# A minibinder against type II secretion system protein H

The target was type II secretion system protein H from Sinobacterium.

Target sequence: MHTLIPPSKQFGTTLIEILTVLAIITTLSSQLGGFEHLLIRQRITADGLTLQQLLSLARYNAVRHNDNVVVCPYSNQRCSNNWNNAISVFSDHDGNKQINDNDQLLRVWQSEGRDSDISWNNRRYLSFKANGMNKNPGTFTLCPKHGEDKDKQAKMLTINMGGRSYFQKDHNQDGIVESYNAGPDCE

The starting design was a helical minibinder of 66 residues: SDDEYNNFQIDNMMYDVTPEMVAEWLEDRDGDPDYEKDMSPEERKRYRRMMRMLRERLREMREAQQ

Predicted structure:
Amino acid sequence: MHTLIPPSKQFGTTLIEILTVLAIITTLSSQLGGFEHLLIRQRITADGLTLQQLLSLARYNAVRHNDNVVVCPYSNQRCSNNWNNAISVFSDHDGNKQINDNDQLLRVWQSEGRDSDISWNNRRYLSFKANGMNKNPGTFTLCPKHGEDKDKQAKMLTINMGGRSYFQKDHNQDGIVESYNAGPDCE
Amino acid sequence: SDDEYNNFQIDNMMYDVTPEMVAEWLEDRDGDPDYEKDMSPEERKRYRRMMRMLRERLREMREAQQ
Repeated sequence: MHTLIPPSKQFGTTLIEILTVLAIITTLSSQLGGFEHLLIRQRITADGLTLQQLLSLARYNAVRHNDNVVVCPYSNQRCSNNWNNAISVFSDHDGNKQINDNDQLLRVWQSEGRDSDISWNNRRYLSFKANGMNKNPGTFTLCPKHGEDKDKQAKMLTINMGGRSYFQKDHNQDGIVESYNAGPDCE
Repeated sequence: SDDEYNNFQIDNMMYDVTPEMVAEWLEDRDGDPDYEKDMSPEERKRYRRMMRMLRERLREMREAQQ
């Protein structure tokens, strides 16, 4: 029976068509977990690269201005332990780890828009000398804030004596980056 | 062991550096008597052991060059 009811043509959607659309949506939704892990890894990597650029800026300014440059999470006129806060780069002429009247604030990396929880394993700061060397060699750990298998998405960035940085590798090929006895431990 | 951990940390610190850079870094450390001031007794013990191991590593590097 052919009925010409133009305003109600949409009444003709079949149960099979609806079930097919739902099956497609469900199948596509099940694939999103893998895509989300890729996006998280990309975001953590981007934070790691931004941190590396921040350290390079600090080192460059130490050399250029023949002065000490400090990198730390700065608040209440001191370096704190919370690297999830804004991270400051500043000249530190007298070596007291404070921004005095003669010191210059060079850069602030705000916490907004960062996707990583960041920790540092040596003192509360890094300090670059005028010759480019780093007083506090150590390793940053960057962990995803959310998700499962956080260790597999983590990055570790090491800064050597010379003030150069490099990302740690997956030394034992288990899918997780390692520094000896100190895997990322994001969980 | 503690020595294995310290050796790995020393390897990270010295990655892609020359013996001359290591020596200069150690001289800067010797010229900064206040560096240890904020360390706990346990931190200072570990730091001093690591510094002894680093000096021995430098000595070995220089001997291998001759």

All structures were computed, and all binding changes reflect a prediction model's assessment of the interface, not measurements.

The binder's first helix and the following loop lay along the target's strands, with N12 and Y15 beside the target's Y166. Binder residues M13, M14, V22, W25 and L54 surrounded the target's M161. Farther out, the binder's D16, D28 and D38 formed salt bridges with the target's R164, K129 and R123, respectively. Each mutant was compared with its parent, the best design up to that point.

## R to E at position 29

With E replacing R at position 29, predicted binding fell. The arginine, on the second helix, had hydrogen-bonded to the backbone of the target's K135, which glutamate only grazed. A shorter, acidic side chain cannot donate such a bond, which probably explained the decline. The parent was kept.

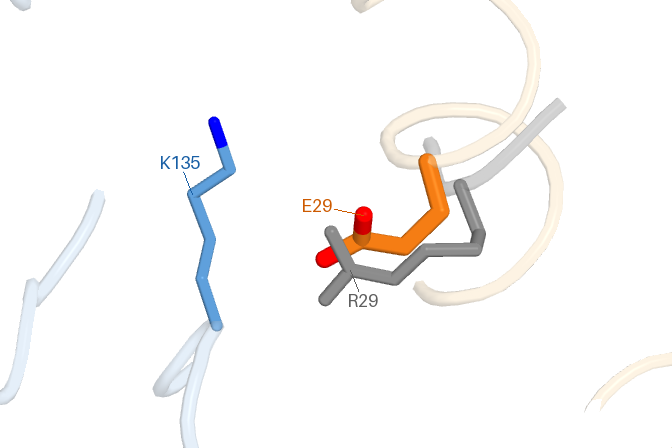
R to E at position 29 beside the target's K135, with the old side chain gray, the new one orange and target residues blue. In every panel, a dashed line is a polar contact in that particular model; the text counts only contacts that most of the models share.

## E to D at position 24

Following the change from E to D at position 24, the binder was predicted to bind about as tightly as the parent. Aspartate still rested against the target's M133 but lost the hydrogen bond to N131, which therefore seemed dispensable. The mutation was not retained.

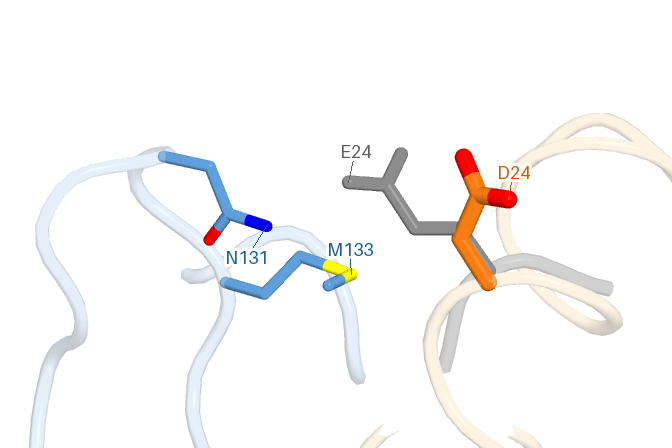
E to D at position 24, with the target's N131 and M133.

## S to N at position 1

Engineered into the parent, S to N at position 1 roughly preserved predicted binding. Neither residue made steady contact from the binder's tip. Elsewhere, the binder's D32 paired with the target's K135 and its M39 met R123, without evident benefit. The parent stood.

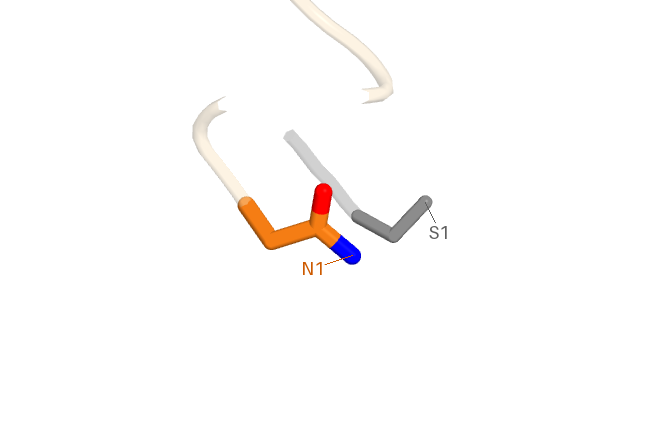
S to N at position 1, with no target residue near enough to draw.

## F to Y at position 8 and Y to H at position 15

With Y at position 8 and H at position 15, predicted binding rose. On the first helix, F8 had leaned against the target's S179 and Y180, whereas tyrosine merely brushed M156, Q168 and N181. In the loop, histidine preserved the main-chain hydrogen bond to the target's N160 and the packing against Y166. These contacts did not explain the gain, and neither mutation could be credited alone. This mutant became the parent.

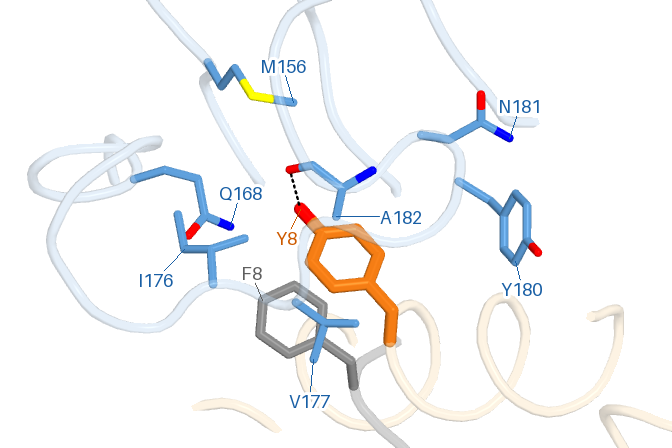
F to Y at position 8, with target residues including M156, Q168, Y180 and N181.

## D to Q at position 32

Following the change from D to Q at position 32, the binder was expected to hold the target about as well as before. The neutral amide gave up a salt bridge from this loop to the target's K135, while the binder's V17 and Y35 gained packing against the target's N160 and R123. The bridge was perhaps worth little, or its loss was offset. The parent was unchanged.

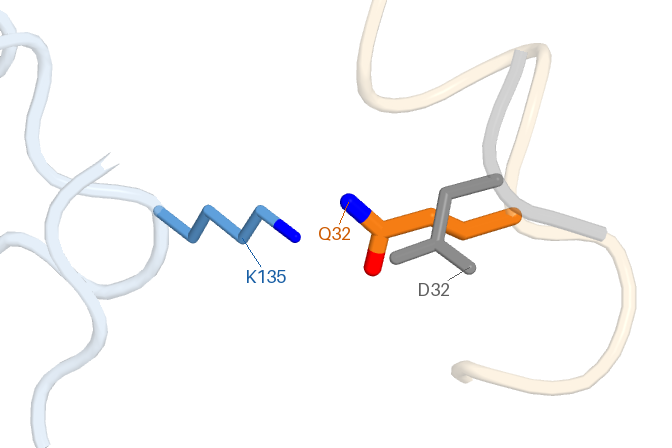
D to Q at position 32, with the target's K135.

## N to Q at position 12 and D to F at position 28

Introduced together, N to Q at position 12 and D to F at position 28 loosened predicted binding. Glutamine kept the hydrogen bonds to the target's Y166 and Q168 but no longer lay against T158. On the second helix, phenylalanine traded a salt bridge with the target's K129 and a hydrogen bond to N131 for nonpolar contact with M133. Either loss could have mattered, and both mutations were dropped.

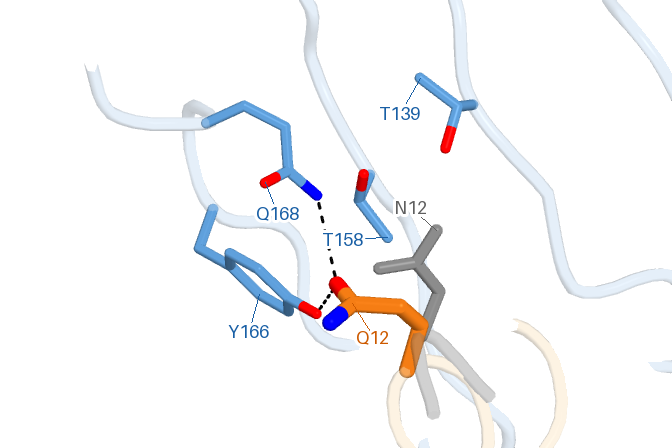
N to Q at position 12, with the target's T139, T158, Y166 and Q168.

## Y to L at position 8 and Y to R at position 35

With L at position 8 and R at position 35, computed binding declined. Leucine settled against the target's Y180 and N181. Arginine made no lasting contact, whereas the loop tyrosine had hydrogen-bonded to the target's N136 and, through its main chain, to R123. The binder's R29 also lost its bond to the target's K135 backbone and sat near that lysine's like charge. Added positive charge may have suited this basic region poorly, though the mutations were not separated. Neither was kept.

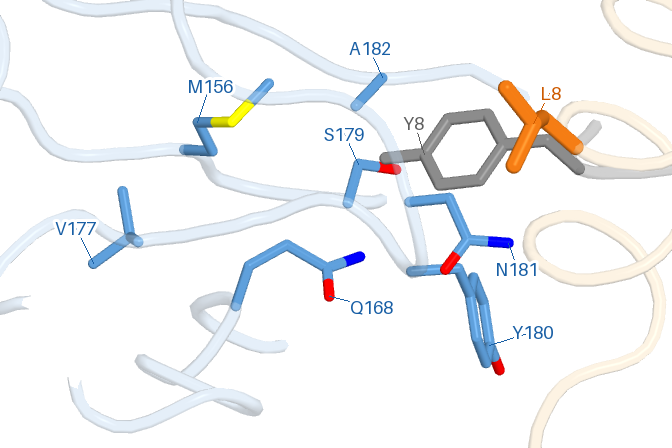
Y to L at position 8, with target residues including M156, Q168, Y180 and N181.

## L to V at position 54

Following the change from L to V at position 54, the binder was predicted to bind more tightly. The smaller side chain, on the third helix, largely withdrew from the target's M161. Meanwhile, the binder's W25 left the target's M133 and moved its hydrogen bond from the backbone of N134 to that of K135. The binder's M21 met M133, and its E24 formed a salt bridge with the target's K129. Removing bulk may have let the second helix settle more favorably. This mutant became the parent.

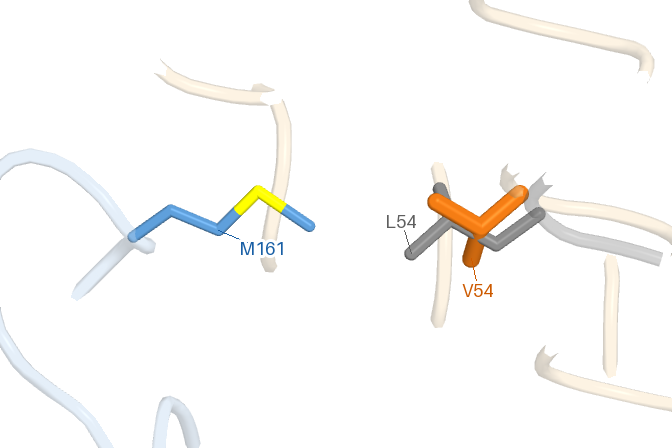
L to V at position 54, with the target's M161.

## M to D at position 39

Placed in the parent, M to D at position 39 left predicted binding essentially intact. Aspartate turned a glancing contact with the target's R123 into a salt bridge. Ion pairs on exposed loops compete with water, which may explain why this one added nothing. It was not carried forward.

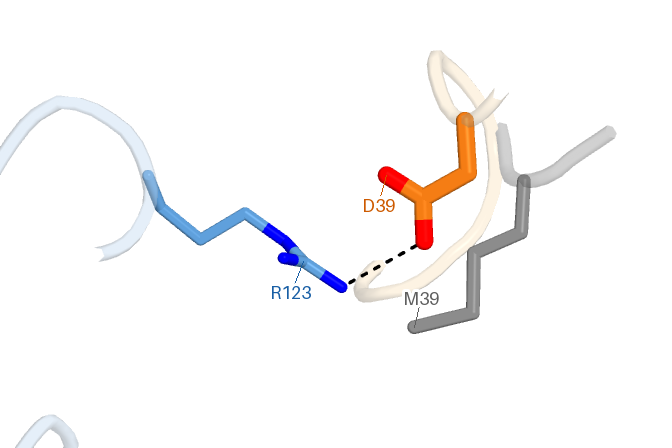
M to D at position 39, with the target's R123.

## M to L at position 13 and D to Q at position 34

With L at position 13 and Q at position 34, predicted binding fell sharply. Leucine still contacted the target's P137 and M161, but the backbone-to-backbone hydrogen bond with M161 disappeared. Position 34 only skimmed the target's R124 before and after. The branched leucine may have held the backbones apart, although the lost charge at 34 could have contributed. The parent was kept.

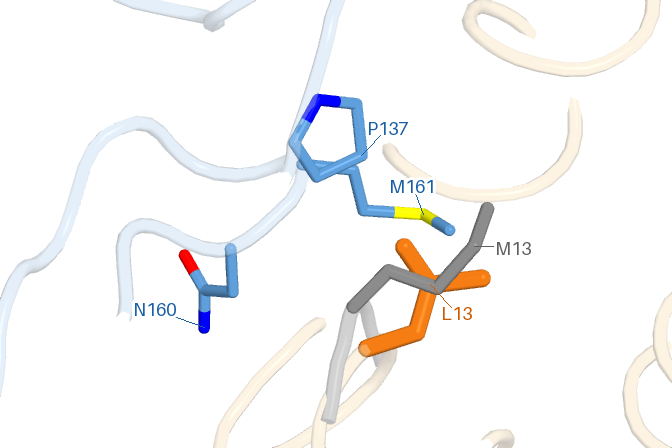
M to L at position 13, with the target's P137, N160 and M161.

## N to Q at position 12

Following the change from N to Q at position 12 alone, the binder was predicted to bind less tightly. Glutamine hydrogen-bonded to the target's Y166 and Q168 but lost asparagine's bond to S179 and, again, its packing against T158. The longer, more flexible amide apparently fitted less closely and may have contributed to the earlier decline alongside F28. It was discarded.

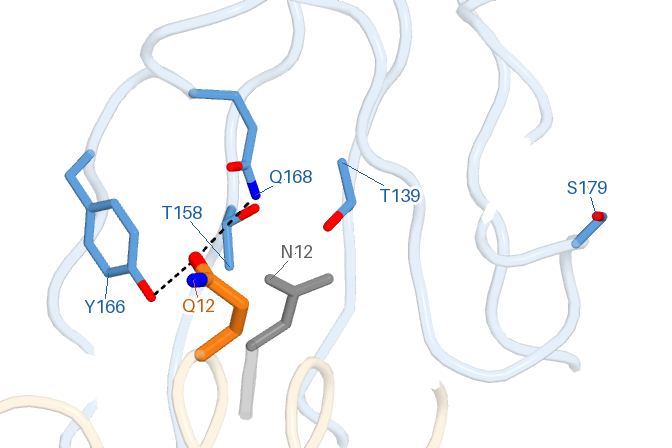
N to Q at position 12, with the target's T139, T158, Y166, Q168 and S179.

## N to H at position 12 and W to F at position 25

Engineered into the parent, N to H at position 12 and W to F at position 25 tightened predicted binding. Histidine lay against the target's T158, Y166 and Q168 and hydrogen-bonded to Y166, while the binder's Y8 gained a bond to Q168. Phenylalanine lost tryptophan's bond to the target's K135 backbone but stayed against P137 and M161. A flat, polar ring at 12 plausibly combined packing with hydrogen bonding, but its contribution was not isolated. Both mutations entered the parent.

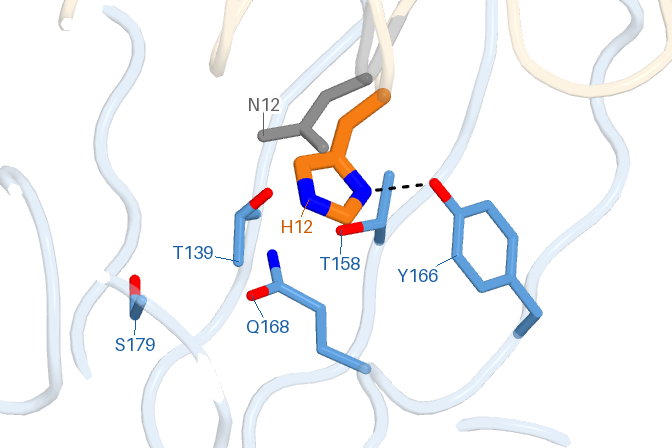
N to H at position 12, with the target's T139, T158, Y166, Q168 and S179.

## V to I at position 22 and Y to E at position 35

With I at position 22 and E at position 35, modelled binding dropped steeply. Although larger than valine, isoleucine scarcely reached the target's M161. Glutamate lost tyrosine's packing and main-chain bond to the target's R124, and the salt bridge from the binder's E43 to the target's R123 vanished. Tyrosine had now given way to either charge with loss of contact, suggesting that its ring mattered, though each replacement had a companion mutation. The parent remained.

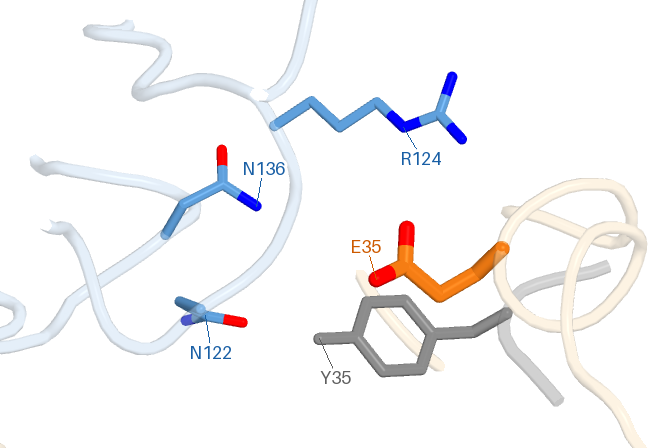
Y to E at position 35, with the target's N122, R124 and N136.

## M to Q at position 13

Following the change from M to Q at position 13, the binder was predicted to bind far less tightly. The model could not place it reliably, so no new contacts could be read. Glutamine resembles methionine in size, but its polar amide probably suited the nonpolar surface of the target's P137 and M161 poorly. Methionine was retained.

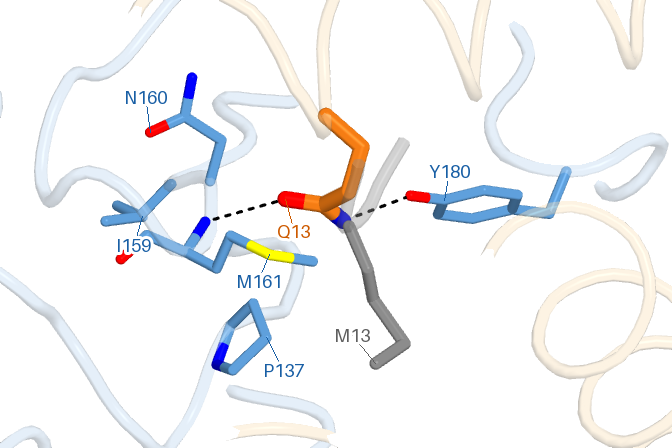
M to Q at position 13, with target residues including P137, N160 and M161.

## V to D at position 22

Introduced into the parent, V to D at position 22 greatly weakened predicted binding and left the binder's position uncertain. Valine had sat against the target's M161, and burying a carboxylate there would be expected to cost much of its hydration. The parent was kept.

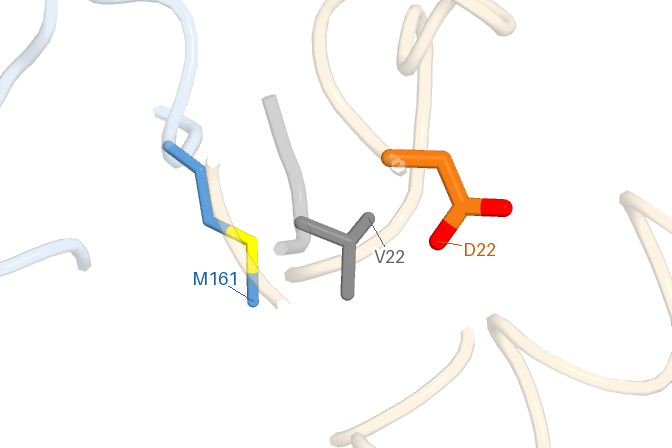
V to D at position 22, laid onto the parent's pose, with the target's M161.

## The final design

The best design carried five mutations: F to Y at 8, N to H at 12, Y to H at 15, W to F at 25 and L to V at 54. It was predicted to bind far better than the starting design, with a confidently modelled interface.

Final sequence: SDDEYNNYQIDHMMHDVTPEMVAEFLEDRDGDPDYEKDMSPEERKRYRRMMRMVRERLREMREAQQ

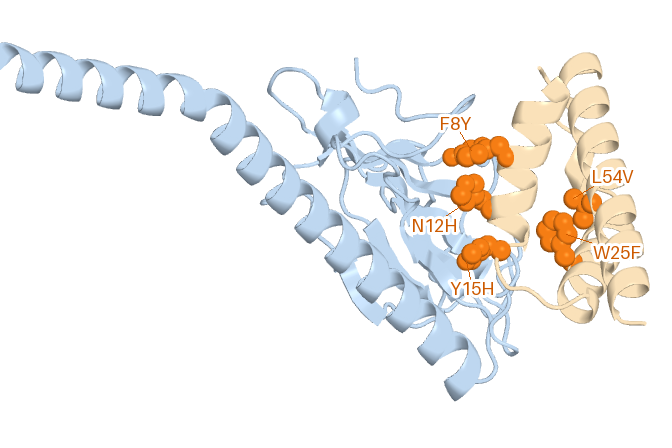
The final complex, with the target pale blue, the binder pale orange and the mutated side chains as orange spheres.

## What the target asked of a binder

The predictions favored a nonpolar pocket around the target's M161, extending to P137 and formed by the binder's M13, M14, V22 and F25, with the smaller valine behind them at 54. They favored methionine at 13, with its backbone bond to M161, and strongly disfavored glutamine there or aspartate at 22. Leucine at 13 and isoleucine at 22 also fared badly, though only in paired mutants.

Along the target's T158, N160, Y166 and Q168, the favored designs carried polar rings at binder positions 8, 12 and 15, all introduced in pairs, while glutamine at 12 was unfavorable. At the rim, the predictions supported arginine over glutamate at 29 and, less certainly, tyrosine at 35 and an acid at 28 facing the target's K129. Removing a salt bridge at 32 or adding one at 39 changed little, suggesting that close fit around the target's M161 and Y166 mattered more than extra peripheral charge.